Our target is a DUF7147 domain-containing protein from Bacillales, and the sequence we use may be just one domain of it. The site is a helix near its C terminus, together with the loops on either side.

Here is the target: MIQRFIELGQGYGDLFELCELMKTNHNRIHHTFVFVSEKDGNKVASVAVALKPVGESKFMPIYICREGIPYNPEKQSKRFEIFENAVKERDQLLITLEVKHSSIYVDPTLYYQYLIGVLRLYHYIPYLH

And here is the starting design, an 86-residue minibinder: NSATGKSWELNLFKKGGNYYVEFIARDESAPIPTKETHAIRFKEESRAKTAYAFVYDLLTLIKDPSRLEEIKSQFLDFKDDVEASQ

The predicted pose of the binder on its target:
Amino acid sequence: MIQRFIELGQGYGDLFELCELMKTNHNRIHHTFVFVSEKDGNKVASVAVALKPVGESKFMPIYICREGIPYNPEKQSKRFEIFENAVKERDQLLITLEVKHSSIYVDPTLYYQYLIGVLRLYHYIPYLH
Amino acid sequence: NSATGKSWELNLFKKGGNYYVEFIARDESAPIPTKETHAIRFKEESRAKTAYAFVYDLLTLIKDPSRLEEIKSQFLDFKDDVEASQ
């Protein structure tokens, strides 16, 4: 099994692409996530969609828009609402996890391995060993 | 943790011009104690330090040291993912 994040970007166009991915791949949605982190006292969100492997493929892609969405549960941003509504339209549960912000450490490749480890810990994706 | 007979440690060290993040699992709960050692090799100190910090954060999310096999799985999976990317 290969479990890998695929980063889309931090803009509105990237978010719309993620929402279109959910629409096109509706029957393959494994889980949808919000990763909440904090930088300089401000909470931000990453939004992600994990897809089931296709056929004999041992590949689980996790598409992500990383840390570009302000997060405030009392008053969510329009970008957050766009993602949240797309999740609800596909009858999915949105899983919210608190995680470290990527800027704490300078290597984004290792940051995604950290996020994979968090998902394994909570059993949203399987351990490989 | 002496109460369960299971413990782990995570070390960062330099050897032969390379940098290592080393995981050691000890299980003294059975009649024959076991020790497993696993390491990730890095060419650059900054990558090794970053990996140490992220792995430490991951492993300490599992508060109960009796879950040693799950803690080991976290390290081994991280190691495999990092080595596949190098």
């Amino acid at each position: 099994m290969i479990q890998r994040f695929i980063e889309l970007g931090q803009g509105y166009g990237d978010l719309f692409e993620l929402c279109e991915l959910m629409k096109t791949n509706h029957n393959r949605i494994h889980h949808t996530f919000v990763f909440v982190s904090e930088k300089d006292g401000n909470k931000v969100a990453s939004v992600a969609v994990a897809l089931k492997p296709v056929g004999e493929s041992k590949f689980m892609p996790i598409y992500i828009c990383r840390e570009g969405i302000p997060y405030n549960p009392e008053k969510q941003s329009k970008r957050f609402e766009i993602f949240e509504n797309a999740v609800k339209e596909r009858d999915q549960l949105l899983i919210t996890l608190e995680v470290k912000h990527s800027s704490i450490y300078v290597d984004p490749t290792l940051y995604y391995q950290y996020l994979i480890g968090v998902l394994r810990l909570y059993h949203y994706i399987p351990y490989l060993h | 943790n002496s109460a369960t007979g299971k413990s782990w440690e995570l070390n960062l060290f330099k050897k032969g011009g390379n940098y290592y993040v080393e995981f050691i699992a000890r299980d003294e709960s059975a009649p024959i104690p076991t020790k497993e050692t696993h390491a990730i090799r890095f060419k650059e100190e900054s990558r090794a330090k970053t990996a140490y910090a992220f792995v430490y954060d991951l492993l300490t999310l599992i508060k109960d040291p009796s879950r040693l096999e799950e803690i080991k799985s976290q390290f081994l999976d991280f190691k495999d993912d990092v080595e596949a990317s190098q």

Every structure and binding effect you will hear about comes from computation, with nothing measured. The binder presents two helices. The first lies along the target's Tyr105, Leu110 and Tyr114, and the second reaches its Arg120 and the tail from Tyr127 to His129. We edit only the binder, comparing each mutant with the parent sequence, the best design up to that point.

We begin in the second helix, with glutamine 74 to arginine and valine 82 to glycine. Gln74 hydrogen-bonds to the target's Tyr127 and Gly117 backbone, while Val82 grazes Leu110 and Gln113. Within the binder, these changes sharply decrease predicted affinity, and no reliable complex emerges. Arginine may be repelled by the target's Arg120, or glycine may loosen the helix.

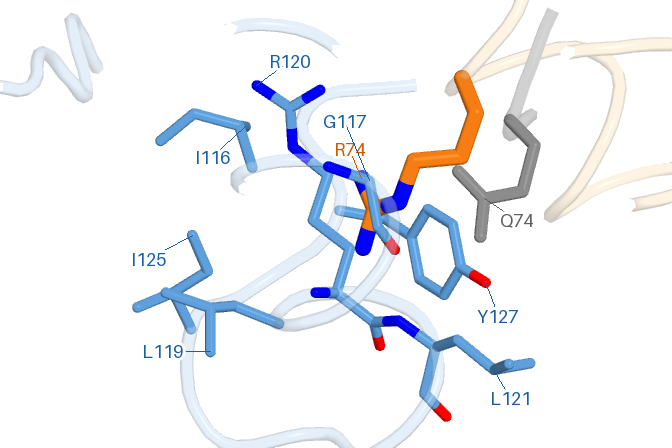
Glutamine 74 to arginine, overlaid on the parent's pose near Gly117, Arg120 and Tyr127, with the old side chain gray, the new one orange and target residues blue. These views use one predicted model apiece and draw its polar contacts as dashes; the discussion ignores those that don't recur across predictions.

Next come aspartate 77 to proline and phenylalanine 78 to tyrosine. Asp77 forms a salt bridge with the target's Arg120 and hydrogen-bonds to its tail backbone, and Phe78 rests against Leu110 and Gln113. In this variant, predicted recognition is far poorer, with no dependable placement. Proline, a helix breaker that also removes the charge, is the likelier cause.

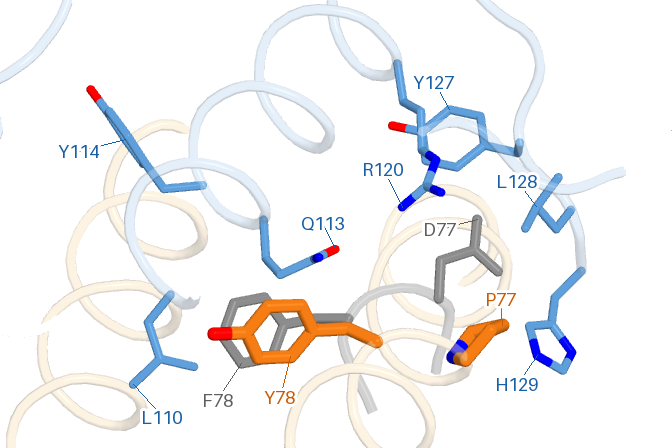
Aspartate 77 to proline and phenylalanine 78 to tyrosine, overlaid on the parent's pose near Gln113, Arg120 and His129.

Now take alanine 53 to tryptophan, in the first helix, with glutamine 74 to phenylalanine. Ala53 touches the target's Tyr105, and Gln74 bonds to Gly117 and Tyr127. On this prediction, the pair would make binding stronger, so it becomes the parent sequence. Trp53 finds no lasting contact, while Phe74 lies against Gly117 and Tyr127. The binder's Leu58 also reaches Leu121, and its Glu70 bonds to His123. Position 74 may prefer nonpolar contact to hydrogen bonds, though neither edit is tested alone.

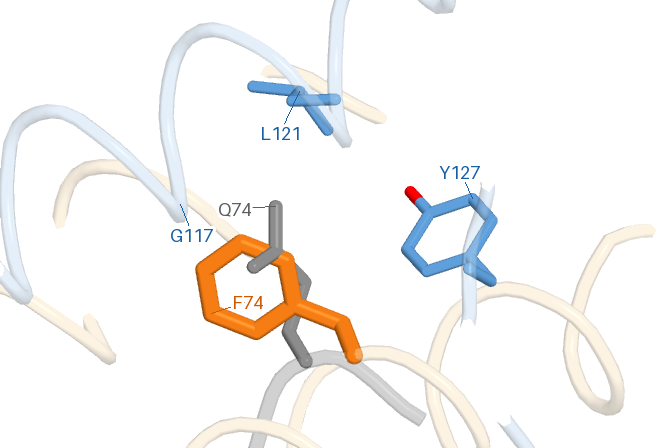
Glutamine 74 to phenylalanine, beside the target's Gly117, Leu121 and Tyr127.

Consider leucine 58 to phenylalanine with glutamate 70 to leucine. Leu58, in the first helix, sits against the target's Tyr114, Gly117, Val118 and Leu121. Glu70, in the second, hydrogen-bonds to His123 and Tyr127. Note that this pair is expected to weaken the complex greatly. The binding arrangement becomes uncertain, perhaps because the ring fits badly or because leucine cannot make those bonds.

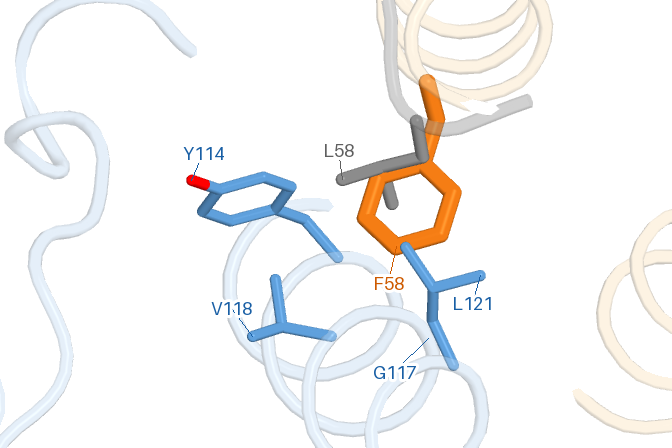
Leucine 58 to phenylalanine, among the target's Tyr114, Gly117, Val118 and Leu121.

Another mutant combines glutamate 70 to serine with aspartate 80 to glutamate. These acids hydrogen-bond to the target's tail, Glu70 to His123 and Tyr127, and Asp80 to His129. Under this variant, interaction is predicted to be strongly disfavoured, and the binder has no clear position. Serine may be too short for its partners, or glutamate too long.

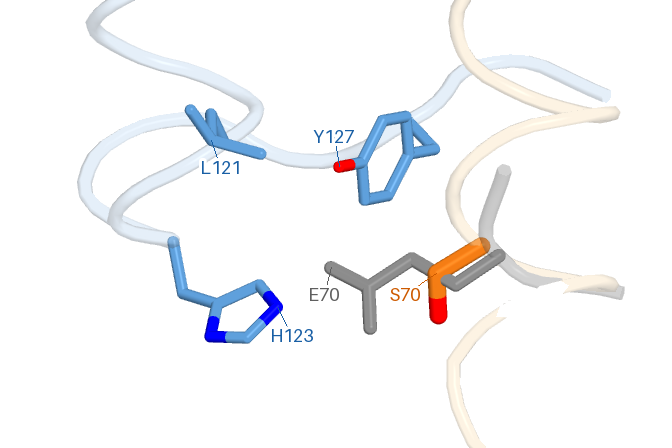
Glutamate 70 to serine, overlaid on the parent's pose near His123 and Tyr127.

Here is a single edit, arginine 47 to histidine. Arg47, early in the first helix, forms a salt bridge with the target's Asp107. The change greatly decreases computed affinity and leaves the docking unresolved. Histidine is shorter and mostly uncharged, so it probably cannot maintain that bridge.

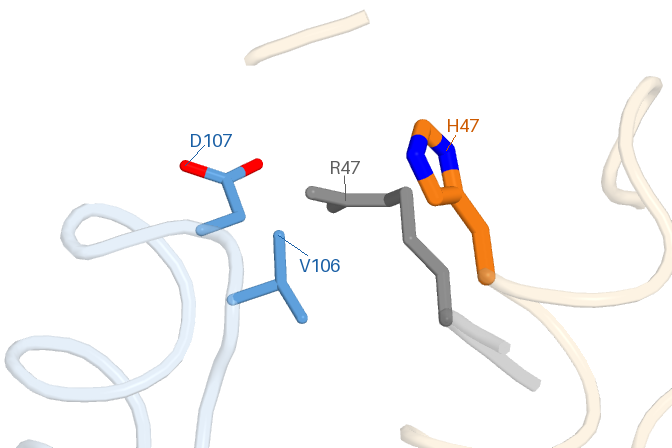
Arginine 47 to histidine, near the target's Val106 and Asp107.

We turn to leucine 58 to isoleucine, at the contact with the target's Tyr114, Gly117, Val118 and Leu121. In this variant, modelled recognition is much poorer, without a trustworthy complex. The two side chains are the same size, so shape probably matters. Isoleucine branches close to the backbone, which may spoil the fit and suits a helix less well.

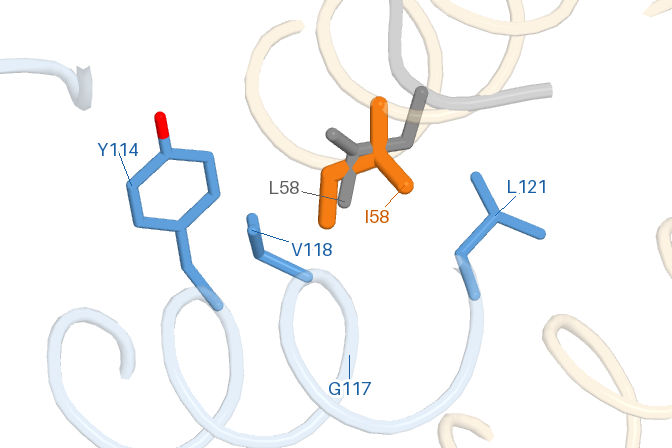
Leucine 58 to isoleucine, facing the target's Tyr114, Gly117, Val118 and Leu121.

Now we have leucine 61 to phenylalanine and phenylalanine 78 to serine, one on each helix. Leu61 touches the target's Leu121, and Phe78 touches Gln113. On this prediction, binding would be far weaker, with no settled arrangement. Crowding at 61 or lost nonpolar surface at 78 could each be responsible.

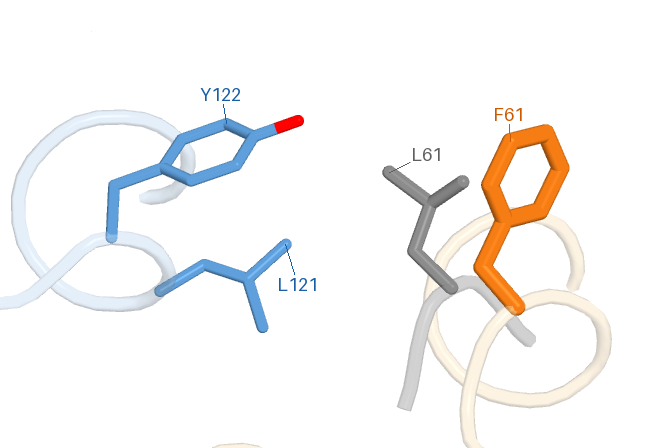
Leucine 61 to phenylalanine, overlaid on the parent's pose near Leu121 and Tyr122.

Next are leucine 76 to asparagine and aspartate 80 to valine. Both original residues touch the target's terminal His129, Asp80 through a hydrogen bond. The pair is expected to weaken the complex severely, and the binder cannot be placed reliably. Reversing the polarity at both positions may leave that histidine poorly held.

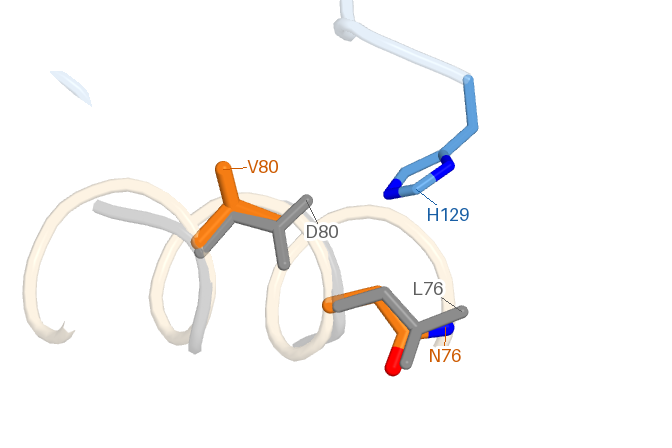
Leucine 76 to asparagine and aspartate 80 to valine, around the target's His129.

Leucine 58 to phenylalanine returns, now with aspartate 80 to arginine. Leu58 meets the target's helix around Gly117, and Asp80 bonds to His129. Under this variant, modelled interaction is heavily disfavoured, and no convincing complex forms. The ring is again suspect, but reversing the charge beside His129 could also explain it.

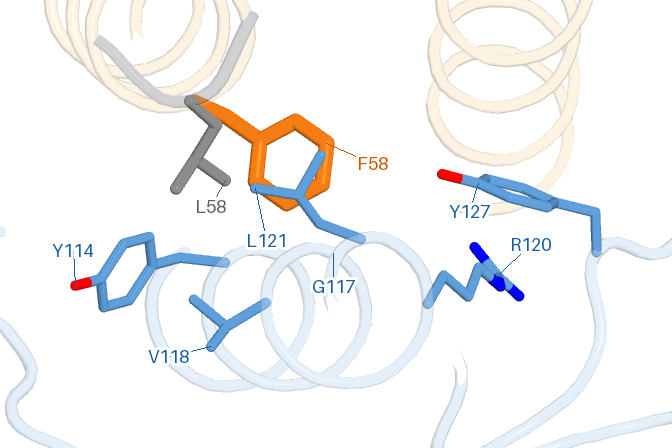
Leucine 58 to phenylalanine, overlaid on the parent's pose near Tyr114, Gly117, Val118 and Leu121.

Take leucine 76 to valine with aspartate 81 to glutamate. Leu76 touches the target's His129, while Asp81 contacts Gln113 and forms a salt bridge with Arg120. These changes markedly decrease predicted affinity. Val76 loses steady contact, and Glu81 touches Gln113 but has no salt bridge. The binder shifts, losing contacts with Leu121, Tyr127 and the His129 backbone. Keeping the charge is apparently insufficient when side-chain lengths change.

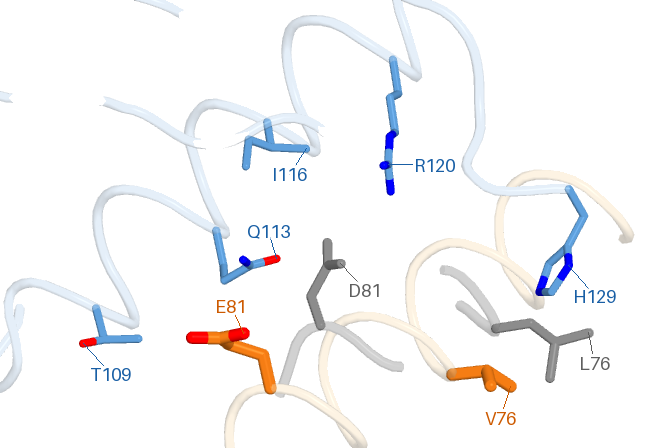
Leucine 76 to valine and aspartate 81 to glutamate, with the target's Gln113, Arg120 and His129.

Now try phenylalanine 74 to leucine with aspartate 77 to serine. Phe74 lies against the target's Gly117 and Tyr127, and Asp77 touches Arg120 and bonds to the backbone of Leu128 and His129. In this variant, predicted recognition is far poorer. Leu74 adds Leu121 to its contacts, but Ser77 loses His129. The binder's Leu58 also lets go of Tyr114 and Leu121, and its Glu70 of His123. Losing the acid beside Arg120 and the tail seems the likelier problem.

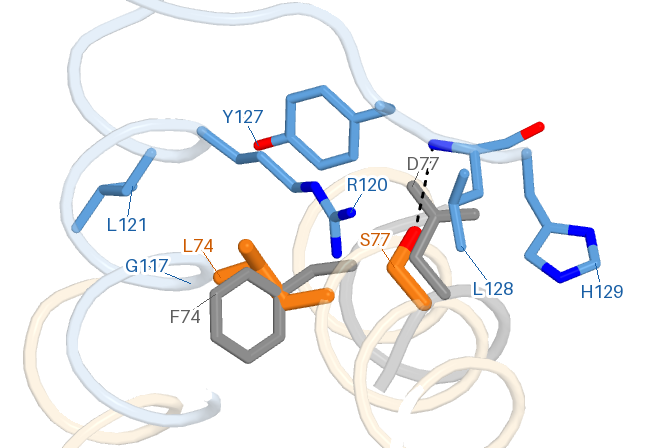
Phenylalanine 74 to leucine and aspartate 77 to serine, near the target's Arg120, Leu121, Tyr127 and His129.

Back in the first helix, we have phenylalanine 54 to leucine. Phe54 sits among the target's Tyr105, Leu110 and Tyr114. On this prediction, the edit would make binding stronger, and we carry it forward. Leu54 keeps both tyrosines but loses Leu110, so added contact does not explain the gain. A smaller, flexible side chain may simply fit more comfortably.

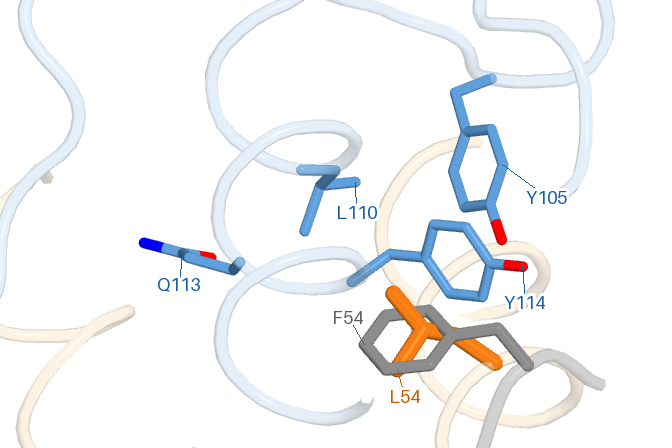
Phenylalanine 54 to leucine, among the target's Tyr105, Leu110 and Tyr114.

Next come leucine 58 to valine and leucine 76 to threonine. Leu58 touches the target's Tyr114, Gly117 and Val118, and Leu76 touches His129. Note that the pair is expected to weaken the complex greatly, leaving its geometry in doubt. Both replacements are shorter and branch near the backbone, which may cost reach and helix stability.

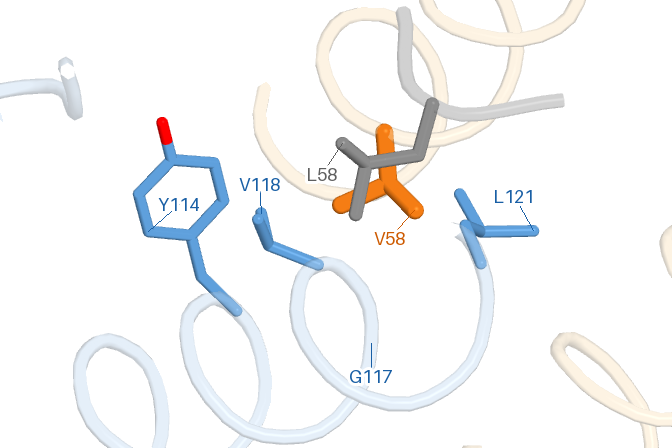
Leucine 58 to valine, facing the target's Tyr114, Gly117, Val118 and Leu121.

Consider leucine 54 to tyrosine with aspartate 77 to asparagine. Leu54 touches the target's Tyr105 and Tyr114, and Asp77 here forms a salt bridge with Arg120 and bonds to the tail. Under this variant, interaction is predicted to be strongly disfavoured, with no dependable docking. Tyrosine may be too bulky, and asparagine keeps aspartate's shape without its charge.

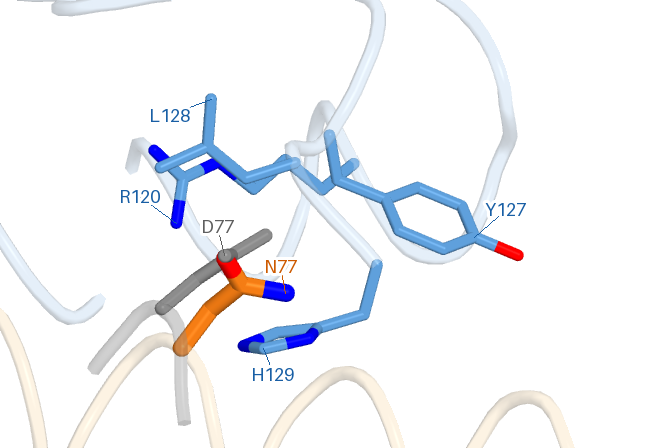
Aspartate 77 to asparagine, near the target's Arg120, Leu128 and His129.

Now we pair aspartate 57 to glutamine with phenylalanine 74 to leucine. Asp57, in the first helix, only brushes the target's Lys100, and Phe74 meets Gly117 and Tyr127. These changes increase predicted affinity, giving us a new parent sequence. The longer Gln57 rests against Lys100, and Leu74 again adds Leu121. The binder's Ala51 and Leu54 gain Leu110 and its Trp53 gains Lys100, though Ser73 loses its bond to the His129 backbone. Leucine is evidently acceptable at 74, which points to serine 77 as the earlier difficulty.

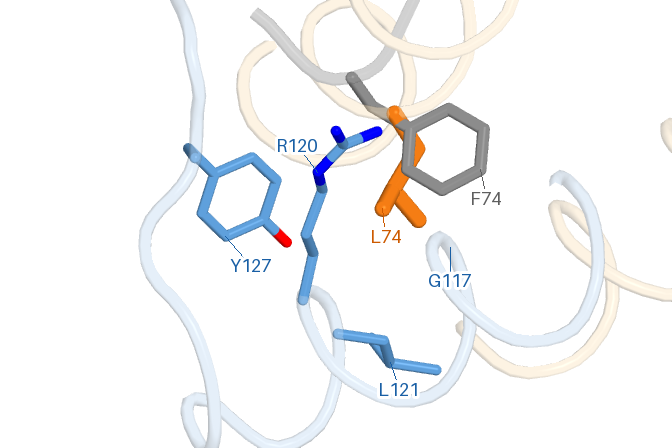
Phenylalanine 74 to leucine, beside the target's Gly117, Leu121 and Tyr127.

Then come arginine 47 to phenylalanine and threonine 50 to isoleucine. Arg47 bridges to the target's Asp107 and touches Leu110, while Thr50 touches Tyr105 and Leu110. In this variant, computed recognition is much poorer, and the placement is unreliable. As with histidine, losing the salt bridge is a plausible cause, although Ile50 may contribute.

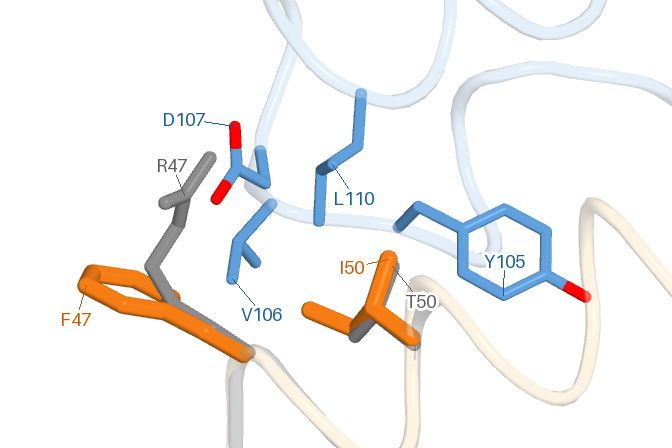
Arginine 47 to phenylalanine and threonine 50 to isoleucine, overlaid on the parent's pose near Tyr105, Asp107 and Leu110.

Take phenylalanine 42 to tyrosine with glutamate 70 to tyrosine. Phe42, on a binder strand, skims the target's Leu110, and Glu70 hydrogen-bonds to Tyr127. On this prediction, binding would be far weaker, with no well-defined complex. The ring may not reproduce glutamate's bond, or the hydroxyl at 42 may disturb the binder's fold.

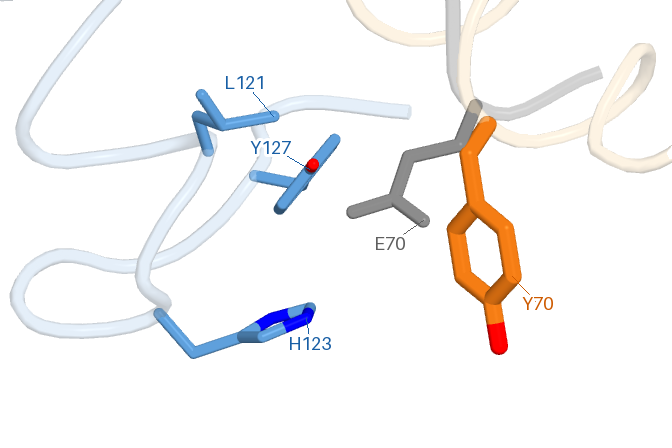
Glutamate 70 to tyrosine, near the target's Leu121, His123 and Tyr127.

Now consider tryptophan 53 to alanine with valine 55 to isoleucine, both in the first helix. Trp53 touches the target's Lys100 and Tyr105, and Val55 has no regular target contact. The pair is expected to strengthen the complex, and we keep it. Ala53 just grazes Tyr105 and Ile55 stays off the target, but the binder's Gln57 gains Tyr114 and its Phe78 regains Leu110. The benefit seems indirect, perhaps from freed space or better packing within the binder.

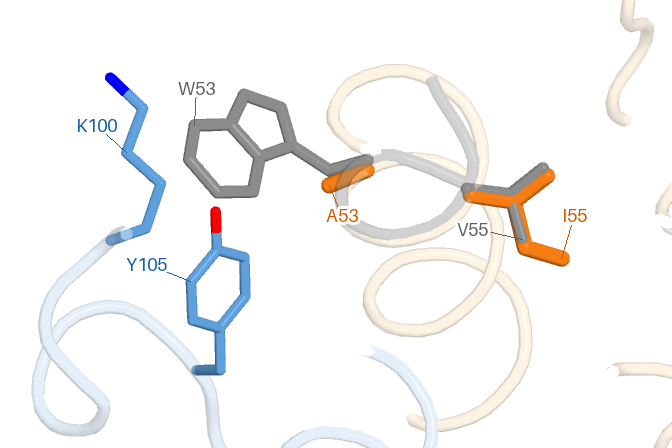
Tryptophan 53 to alanine and valine 55 to isoleucine, with the target's Lys100 and Tyr105.

That mutant is our best overall, predicted to bind far better than the start, with a confidently modelled interface. It carries phenylalanine 54 to leucine, valine 55 to isoleucine, aspartate 57 to glutamine and glutamine 74 to leucine.

Its sequence is: NSATGKSWELNLFKKGGNYYVEFIARDESAPIPTKETHAIRFKEESRAKTAYALIYQLLTLIKDPSRLEEIKSLFLDFKDDVEASQ

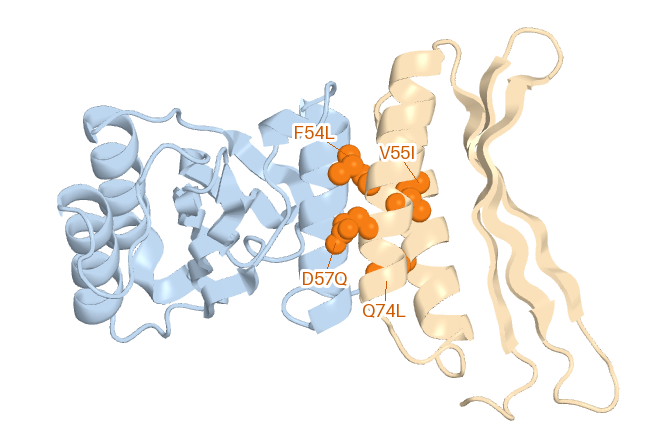
The whole final complex, with the target pale blue, the binder pale orange and side chains that differ from the start as orange spheres.

So what does this target want? The predictions favor a nonpolar middle built from binder leucines: Leu54 against the target's Tyr105, Leu110, Tyr111 and Tyr114, Leu58 against Gly117 and Val118, and Leu61 and Leu74 against Leu121. Phe78 covers Leu110 and Gln113, Gln57 reaches Lys100 and Tyr114, and position 53 can stay small.

Around that middle, they favor charged side chains of the right length: the binder's Arg47 for the target's Asp107, Glu70 for Tyr127, Asp77 for Arg120 and the tail backbone, Asp80 for His129, and Asp81 for Arg120. They argue against shortening and neutralizing position 47 or reshaping Leu58, even to isoleucine. More tentatively, since those edits come in pairs, they also argue against replacing the second helix's acids or Leu76, and against putting proline or glycine in that helix.